# Refining an antibody Fv against an AsnC/Lrp ligand-binding domain

The target is a bacterial protein containing the ligand-binding domain of an AsnC/Lrp transcription regulator. Its site combines a loop leading into a short, acidic helix with neighboring strands and a second loop.

Target sequence: MMSAYVLVQLGDVSGWSDVDELHHALHAVSGVKTVHLLAGPTDIMLYVEAADQMGLVNVVAAVRGLKGVRSTDTRIVMPM

Starting Fv: VH: EVQLVESGGGLVKPGGSLKLSCAASGFIFSILFMSWVRQTPEKRLEWVAMIWPNGSRTYYPDSVKGRFTISRDNAKNTLYLQMSSLRSEDTAMYYCARLQREYSLDYWGQGTLVTVSA VL: DIQMTQSPASQSASLGESVTITCLASQTIRSWLAWYQQKPGKSPQLLIYAASNLADGVPSRFSGSGSGTKFSFKISSLQAEDFVSYYCQQHSSYPETFGGGTKLEIK

Predicted structure:
């Protein structure tokens, strides 16, 4: 089990409906557990889980492919 | 209690500039989206600007884009609207408003009057 | 831009009656519509958000309905303080446009 926080920057948006559509689309990505709109400087923070490293790569790739995502930054959770 | 108090309105000639201020209190200003909305003498309501909580994103209708700049100072709990190249059609009561309740404008200030005439 | 066509522009009614105000959007706004009340000399106040939800402290005689492009706002059992102006606003897409308003007058 691997987990990460994925910091998402929004692309161009034309209204609140675009933000809402992305929010729903992010929740629909397998492995995305939480989706939060932030006050900034990061626009959206995801918590994601995957079975292994390839699974995490696939989750991030699916997120990056969504309309309205400009960029992502993955912060892998280290075991303590 | 929530308060939004606009100031800086007045009489200005076409082509002139004004800077409006909106002092906020009674809520956590730094985490809320804020807007300026104006009401014309004909009582039409027009959205004129919106800003994200940290100031990172701003939005304008084409009618004011390039002439108006919304900004905020979260340390001072203050919202601003810098207006330049003013036209007679910019004559209106200018309200600041906060976005809550599914991004609707759930609280409005009392407004500040801007009159643009030769 | 999304145009909001609000009707009627004015309406006369008596105390205790019900009235309905309509807003039509030029394209779908799903449920991203708010209703505001404006008393003379005052700023607008939020009554209804997300098409049908009452804002805090708003009397239950106010209601909203609709989705897509057609929205209705109803006041049941009109009170004296209700004879003021009402506006709809879409916030689906920028610019977030308002309807032209409805002035409600006592007969």
């Amino acid at each position: 089990m691997m987990s990460a926080y994925v910091l998402v920057q929004l692309g161009d948006v034309s209204g609140w409906s675009d933000v809402d559509e992305l929010h729903h689309a992010l929740h629909a990505v397998s492995g995305v557990k939480t989706v939060h709109l932030l006050a900034g400087p990061t626009d959206i923070m995801l918590y994601v889980e995957a079975a292994d490293q390839m699974g995490l790569v696939n989750v991030v790739a699916a997120v990056r492919g969504l309309k309205g995502v400009r960029s992502t930054d993955t912060r892998i959770v280290m075991p303590m | 209690e929530v308060q939004l108090v606009e100031s800086g309105g007045g009489l200005v000639k076409p082509g002139g500039s004004l800077k409006l201020s909106c002092a906020a209190s009674g809520f956590i200003f730094s985490i809320l989206f804020m807007s300026w909305v104006r009401q014309t003498p004909e009582k039409r309501l027009e959205w004129v600007a919106m800003i994200w909580p940290n100031g990172s994103r701003t939005y304008y209708p084409d009618s004011v884009k390039g002439r108006f700049t919304i900004s905020r100072d979260n340390a001072k709990n203050t919202l601003y609207l810098q207006m330049s190249s003013l036209r007679s059609e910019d004559t209106a009561m200018y309200y600041c408003a906060r976005l809550q309740r599914e991004y609707s404008l759930d609280y409005w200030g009392q407004g500040t009057l801007v009159t643009v005439s030769a | 831009d999304i145009q909001m066509t609000q009707s009627p522009a004015s309406q006369s009614a008596s105390l205790g009656e019900s009235v309905t105000i309509t807003c039509l959007a030029s394209q779908t706004i799903r449920s991203w519509l708010a209703w505001y009340q404006q008393k003379p000399g005052k700023s607008p106040q939020l009554l209804i958000y997300a098409a049908s939800n009452l804002a805090d402290g708003v009397p239950s005689r106010f209601s909203g309905s609709g989705s897509g492009t057609k929205f209705s706002f109803k006041i049941s059992s009109l009170q004296a303080e209700d004879f003021v102006s009402y506006y709809c606003q879409q916030h689906s897409s920028y610019p977030e446009t308002f309807g032209g308003g409805t002035k409600l007058e006592i007969k």

Nothing here is measured experimentally: all structures and binding effects are computational predictions. Numbering runs sequentially along each chain, not by an antibody scheme. Binder residues carry VH or VL, and unlabeled residues belong to the target.

At the start, VH F33, VH M50, VH L99, VH Y103 and VL W32 surround W16. CDR-L3 follows S14 to S17, while CDR-H2 reaches L10, A39 and D43. The starting Fv is the first running best, and each trial builds on and is compared with the running best.

## The strands and the S14 loop

Trial 1 changes VH W to I at position 52, which is expected to reduce affinity sharply. The tryptophan lies against L10, L37 and D43, whereas the variant has no reliable pose. A small, branched side chain probably cannot cover the same surface.

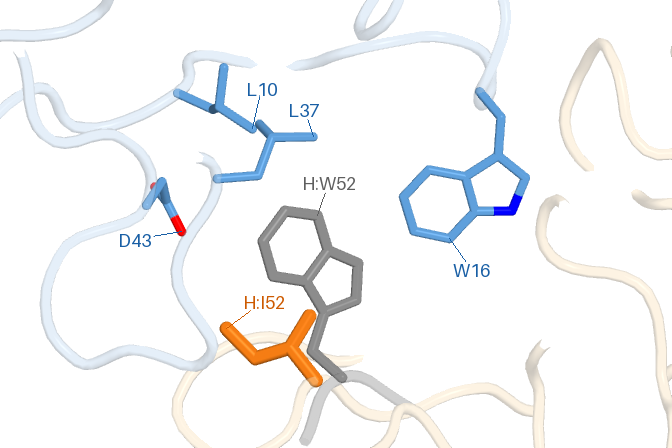
VH W to I at position 52 near L10, W16, L37 and D43, with the old side chain gray, the new one orange and target residues blue. These views use one predicted model apiece and draw its polar contacts as dashes; the text follows the consensus of the predictions, so the two can differ.

Trial 2, VL Y to H at position 94, is expected to leave affinity about the same. Histidine keeps the backbone hydrogen bond with S14 and the packing on S14 and G15, so a smaller ring seems adequate. The tyrosine stays.

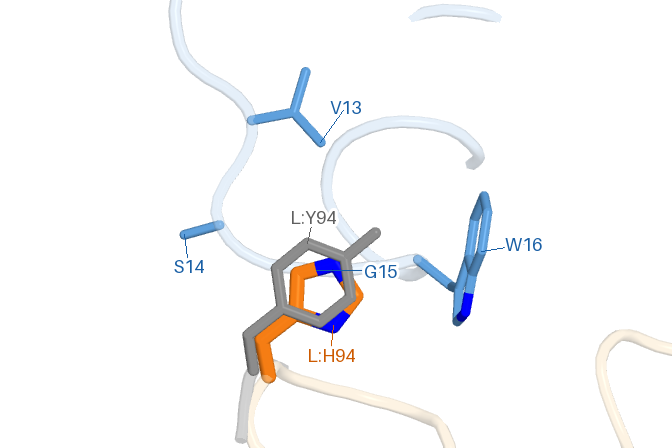
VL Y to H at position 94, beside V13, S14, G15 and W16.

Trial 3 puts L in place of Y at VL position 94, again with little change in expected affinity. Leucine loses G15 but retains both S14 contacts, suggesting that a bulky aliphatic group can stand in for the ring. It is not kept.

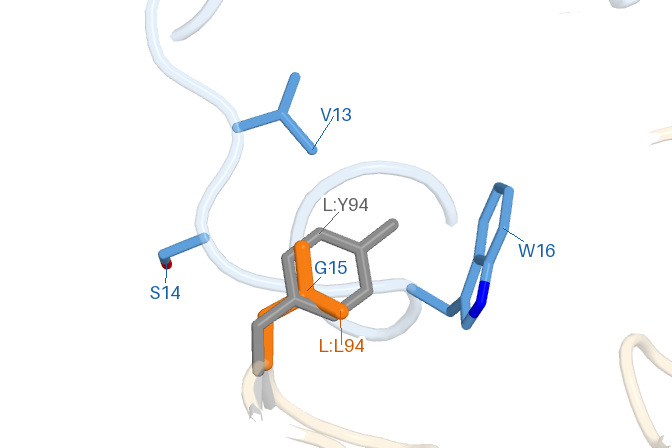
VL Y to L at position 94, beside V13, S14, G15 and W16.

## The A39 loop and the surroundings of W16

In trial 4, VH N to H at position 54 is expected to enhance affinity. The backbone hydrogen bond with A39 persists, while packing moves from A39 and G40 to G40 and P41. The flat ring may suit the proline surface better than an amide does. VH W52 also shifts from D43 toward W16. This becomes the running best.

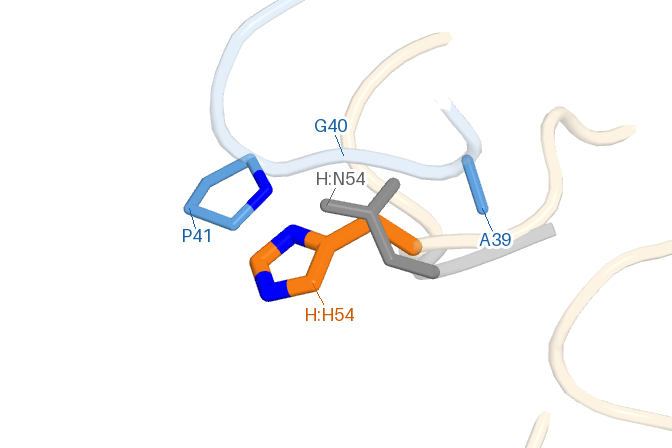
VH N to H at position 54, beside A39, G40 and P41.

Trial 5 changes VL E to Y at position 96, and the variant is expected to be a much weaker binder. Glutamate accepts a hydrogen bond from W16, and with tyrosine no dependable pose emerges. The ring may both remove that bond and crowd W16.

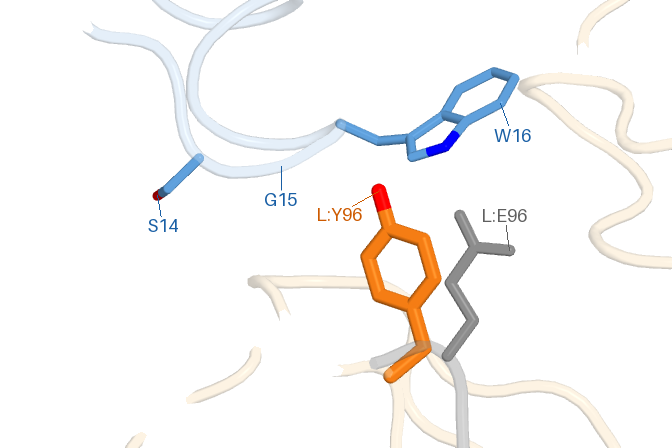
VL E to Y at position 96, with S14, G15 and W16.

VH P to D at position 53, in trial 6, is expected to reduce affinity. Aspartate still packs on A39 and adds a hydrogen bond to the G40 backbone, but VH H54 loses its backbone bond with A39. Proline's rigidity may hold this turn in register, and the new bonds, including one from VH Y59 to V13, do not compensate.

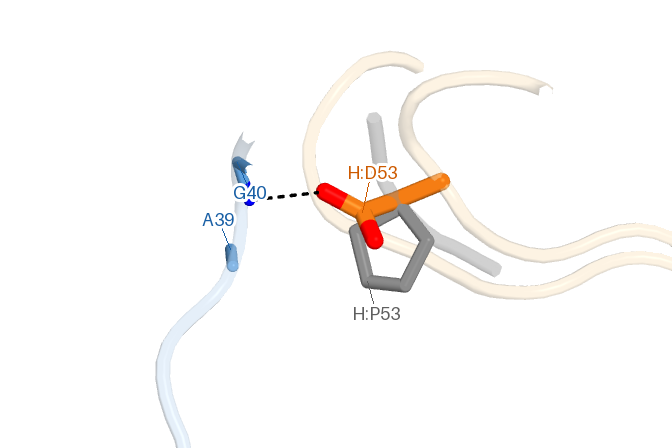
VH P to D at position 53, beside A39 and G40.

Trial 7 combines VH Y to S at position 59 with VL E to K at position 96, and is expected to reduce affinity greatly. No reliable pose is found. VH Y59 only grazes V13 beforehand, so losing the glutamate's bond to W16 is the likelier cause, as trial 5 suggests, though the pair cannot be separated.

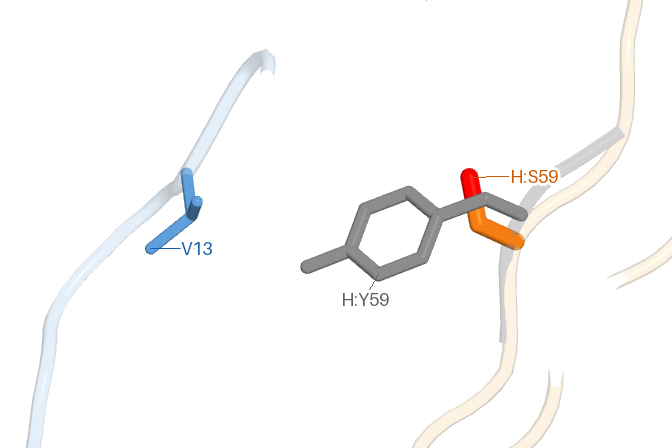
VH Y to S at position 59 near V13, with the variant laid onto the earlier design's pose.

Trial 8, VH W to Y at position 52, is expected to give a weaker binder. Tryptophan packs on L10, W16 and L37, while tyrosine merely brushes L10, W16, V19 and D43. Together with trial 1, this suggests that a ring helps but the larger indole fills the space best.

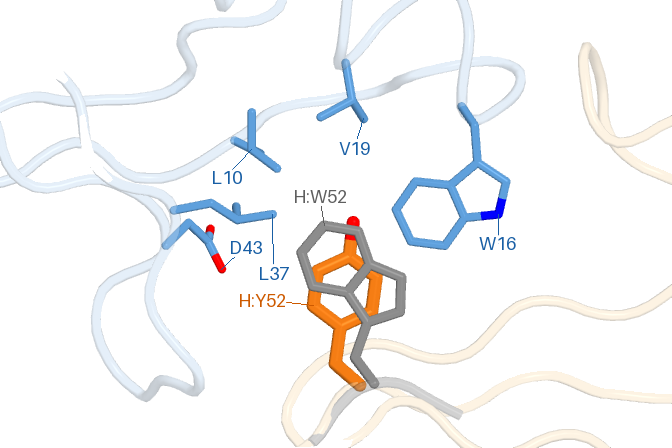
VH W to Y at position 52, with L10, W16, V19, L37 and D43.

## The light chain along S14 to E21

Trial 9 pairs VH Y to F at position 59 with VL R to G at position 30, and expected affinity hardly moves. Phenylalanine packs more closely on V13 and VL W32 gains S17, but glycine gives up the salt bridge with D20. Either these changes are minor or they cancel. Neither substitution is kept.

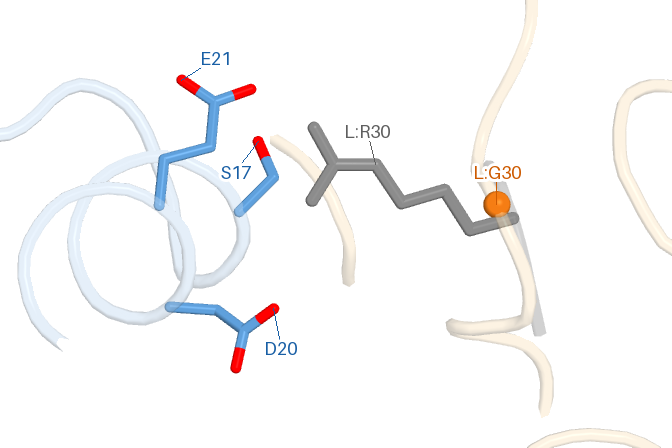
VL R to G at position 30, with S17, D20 and E21.

With VL Y to F at position 94, trial 10 is expected to be a stronger binder. Phenylalanine preserves the S14 and G15 contacts and also packs on W16, which VH W52 now leaves. Shedding the hydroxyl may let the ring settle against W16, a contact that tyrosine, histidine and leucine all lack. The substitution is carried forward.

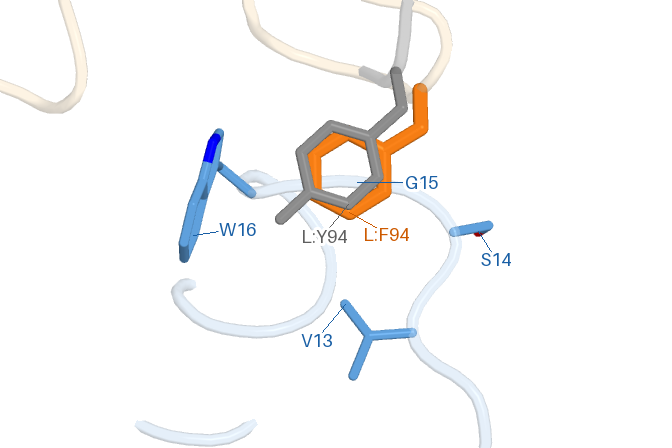
VL Y to F at position 94, beside V13, S14, G15 and W16.

Trial 11 swaps VL R for K at position 30, with no clear effect on expected affinity. The salt bridge moves from D20 to E21, so the acidic helix apparently offers interchangeable partners. Arginine remains.

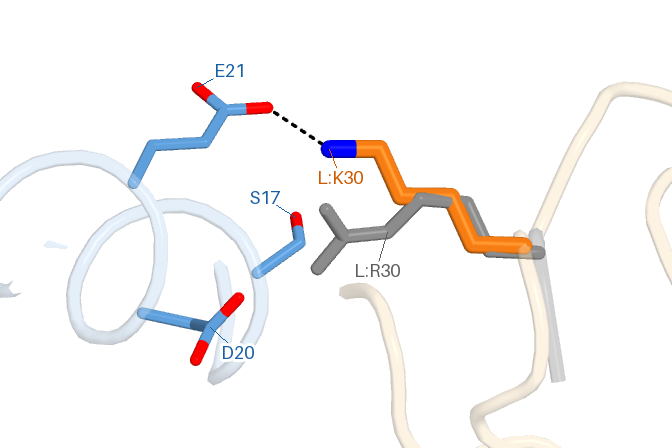
VL R to K at position 30, with S17, D20 and E21.

Trial 12 changes VL S to I at position 92 and VL S to R at position 93, which together are expected to enhance affinity. Isoleucine keeps the backbone-to-backbone bonds with W16 and S17, trading the other S17 hydrogen bonds for packing. At VL 93, where serine scarcely reaches S14 and G15, arginine packs on S14, hydrogen-bonds to S14 and S17, and forms a salt bridge with D18. A long cation plausibly suits this acidic helix, but neither substitution is tested alone. Both join the running best.

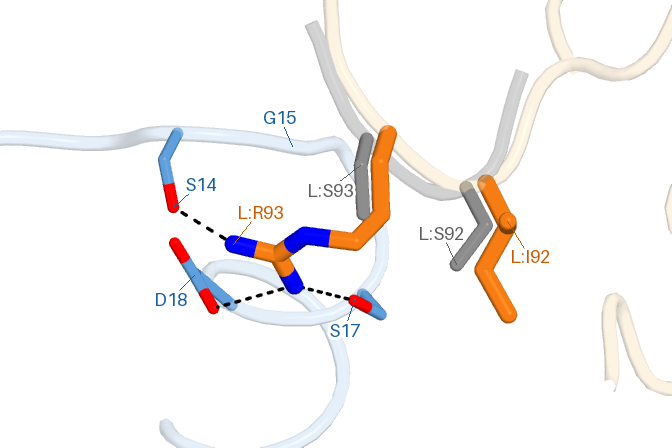
VL S to I at position 92 and S to R at position 93, with S14, G15, S17 and D18.

## The rim from V13 to D20 and near A39

Trial 13, VH Y to H at position 103, is expected to bind about as well as the running best. Either ring packs on W16, which may explain the tie. Tyrosine is retained.

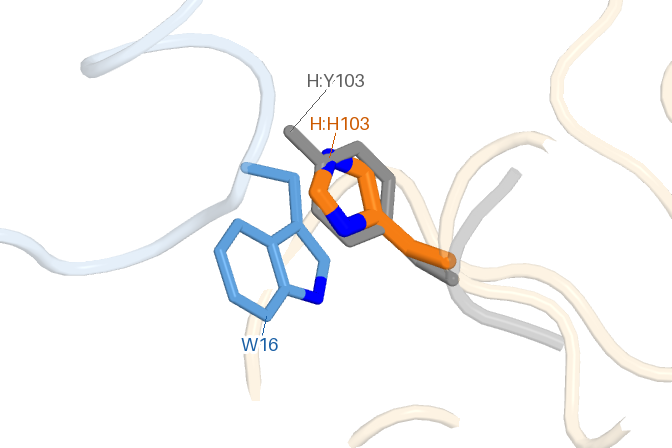
VH Y to H at position 103, beside W16.

In trial 14, VH Y to Q at position 59 leaves expected affinity essentially unchanged. Packing on V13 gives way to a hydrogen bond with its backbone, and VL F94 gains contact with V13. The exchange appears even and is not adopted.

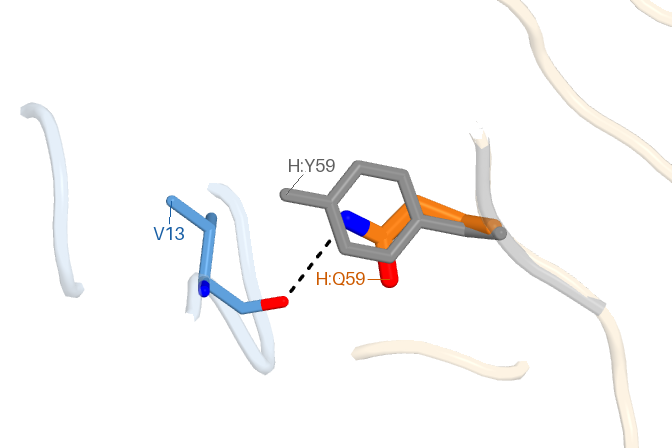
VH Y to Q at position 59, beside V13.

Trial 15 changes VL F to T at position 94 and is expected to reduce affinity severely. Threonine adds a hydrogen bond to the S14 backbone but loses G15 and W16, and VL R93 stops packing on S14. Since leucine and histidine are tolerated earlier, the short, branched side chain probably fills too little space.

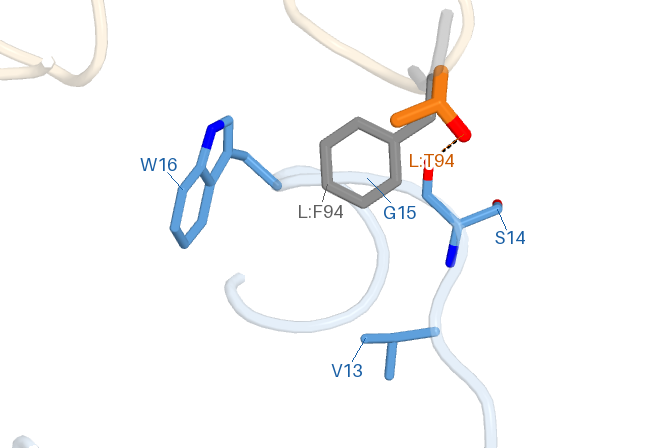
VL F to T at position 94, beside V13, S14, G15 and W16.

VH S to G at position 30, in trial 16, is expected to make little difference to affinity. Both residues make only glancing contact with A39, so there seems little to lose. Serine stays.

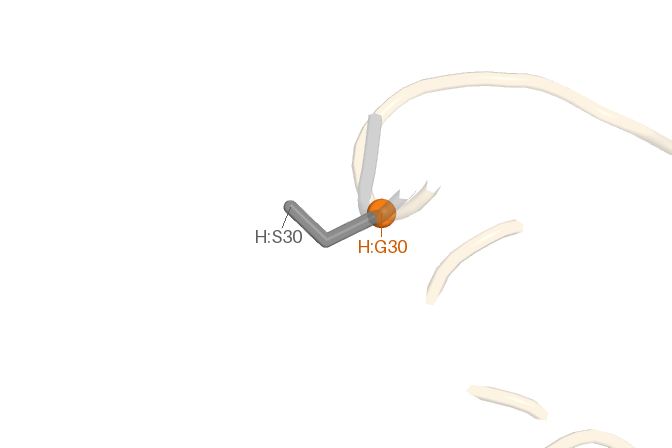
VH S to G at position 30, with no target residue close enough to be drawn.

Trial 17 changes VL W to Y at position 32 and is expected to yield a stronger binder. Tyrosine keeps the packing on W16, S17 and D20 and adds a hydrogen bond to D20. VH Y103 now also packs on and hydrogen-bonds to D20. These gains seem to outweigh the loss of VL R30's salt bridge with D20 and VL R93's packing on S14. The substitution is kept.

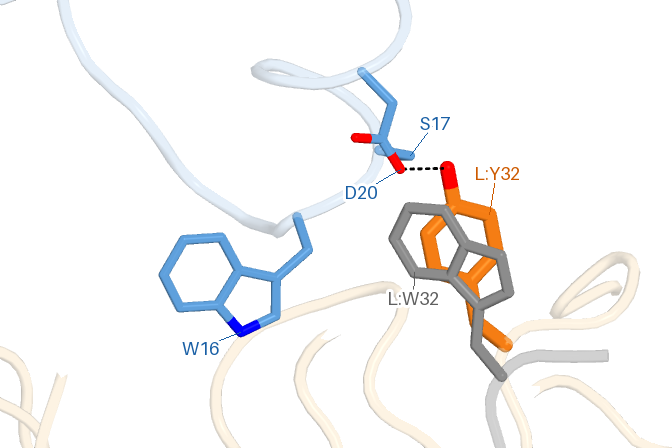
VL W to Y at position 32, with W16, S17 and D20.

## The whole interface

The best design is that of trial 17, carrying VH H54, VL Y32, VL I92, VL R93 and VL F94. It has a confidently modelled interface and is expected to be a much stronger binder than the starting Fv.

Final Fv: VH: EVQLVESGGGLVKPGGSLKLSCAASGFIFSILFMSWVRQTPEKRLEWVAMIWPHGSRTYYPDSVKGRFTISRDNAKNTLYLQMSSLRSEDTAMYYCARLQREYSLDYWGQGTLVTVSA VL: DIQMTQSPASQSASLGESVTITCLASQTIRSYLAWYQQKPGKSPQLLIYAASNLADGVPSRFSGSGSGTKFSFKISSLQAEDFVSYYCQQHIRFPETFGGGTKLEIK

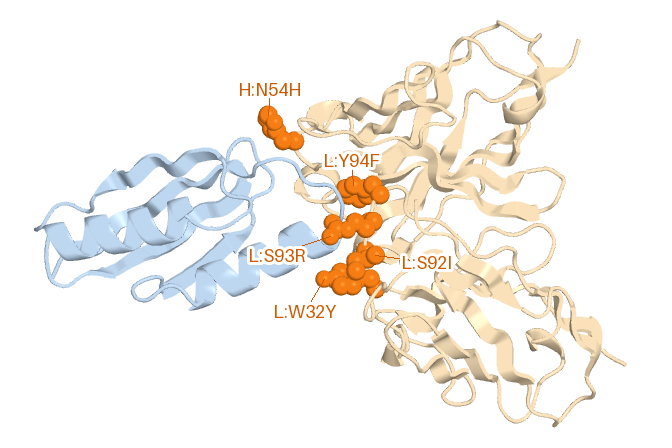
The final complex, with the target pale blue, the binder pale orange and side chains that differ from the start as orange spheres.

The predictions favor enclosing W16 in hydrophobic side chains, including phenylalanine at VL 94, while VL E96 supplies a hydrogen bond. In CDR-H2, they favor tryptophan at VH 52 against L10, and proline at VH 53 followed by histidine at VH 54 along A39 to P41. VH R57 bridges to D43 but is untested.

On the acidic helix, the favored arrangement has VL Y32 hydrogen-bonding to D20, and VL I92 paired with VL R93 against S17 and D18. VH 30, VH 59, VH 103 and VL 30 appear tolerant of the replacements that tie with the running best.

The predictions argue against shrinking VH 52, placing threonine at VL 94, replacing VL E96 with a bulky or positive residue, or putting aspartate at VH 53. An added hydrogen bond is not favored when it costs core packing or backbone pairing.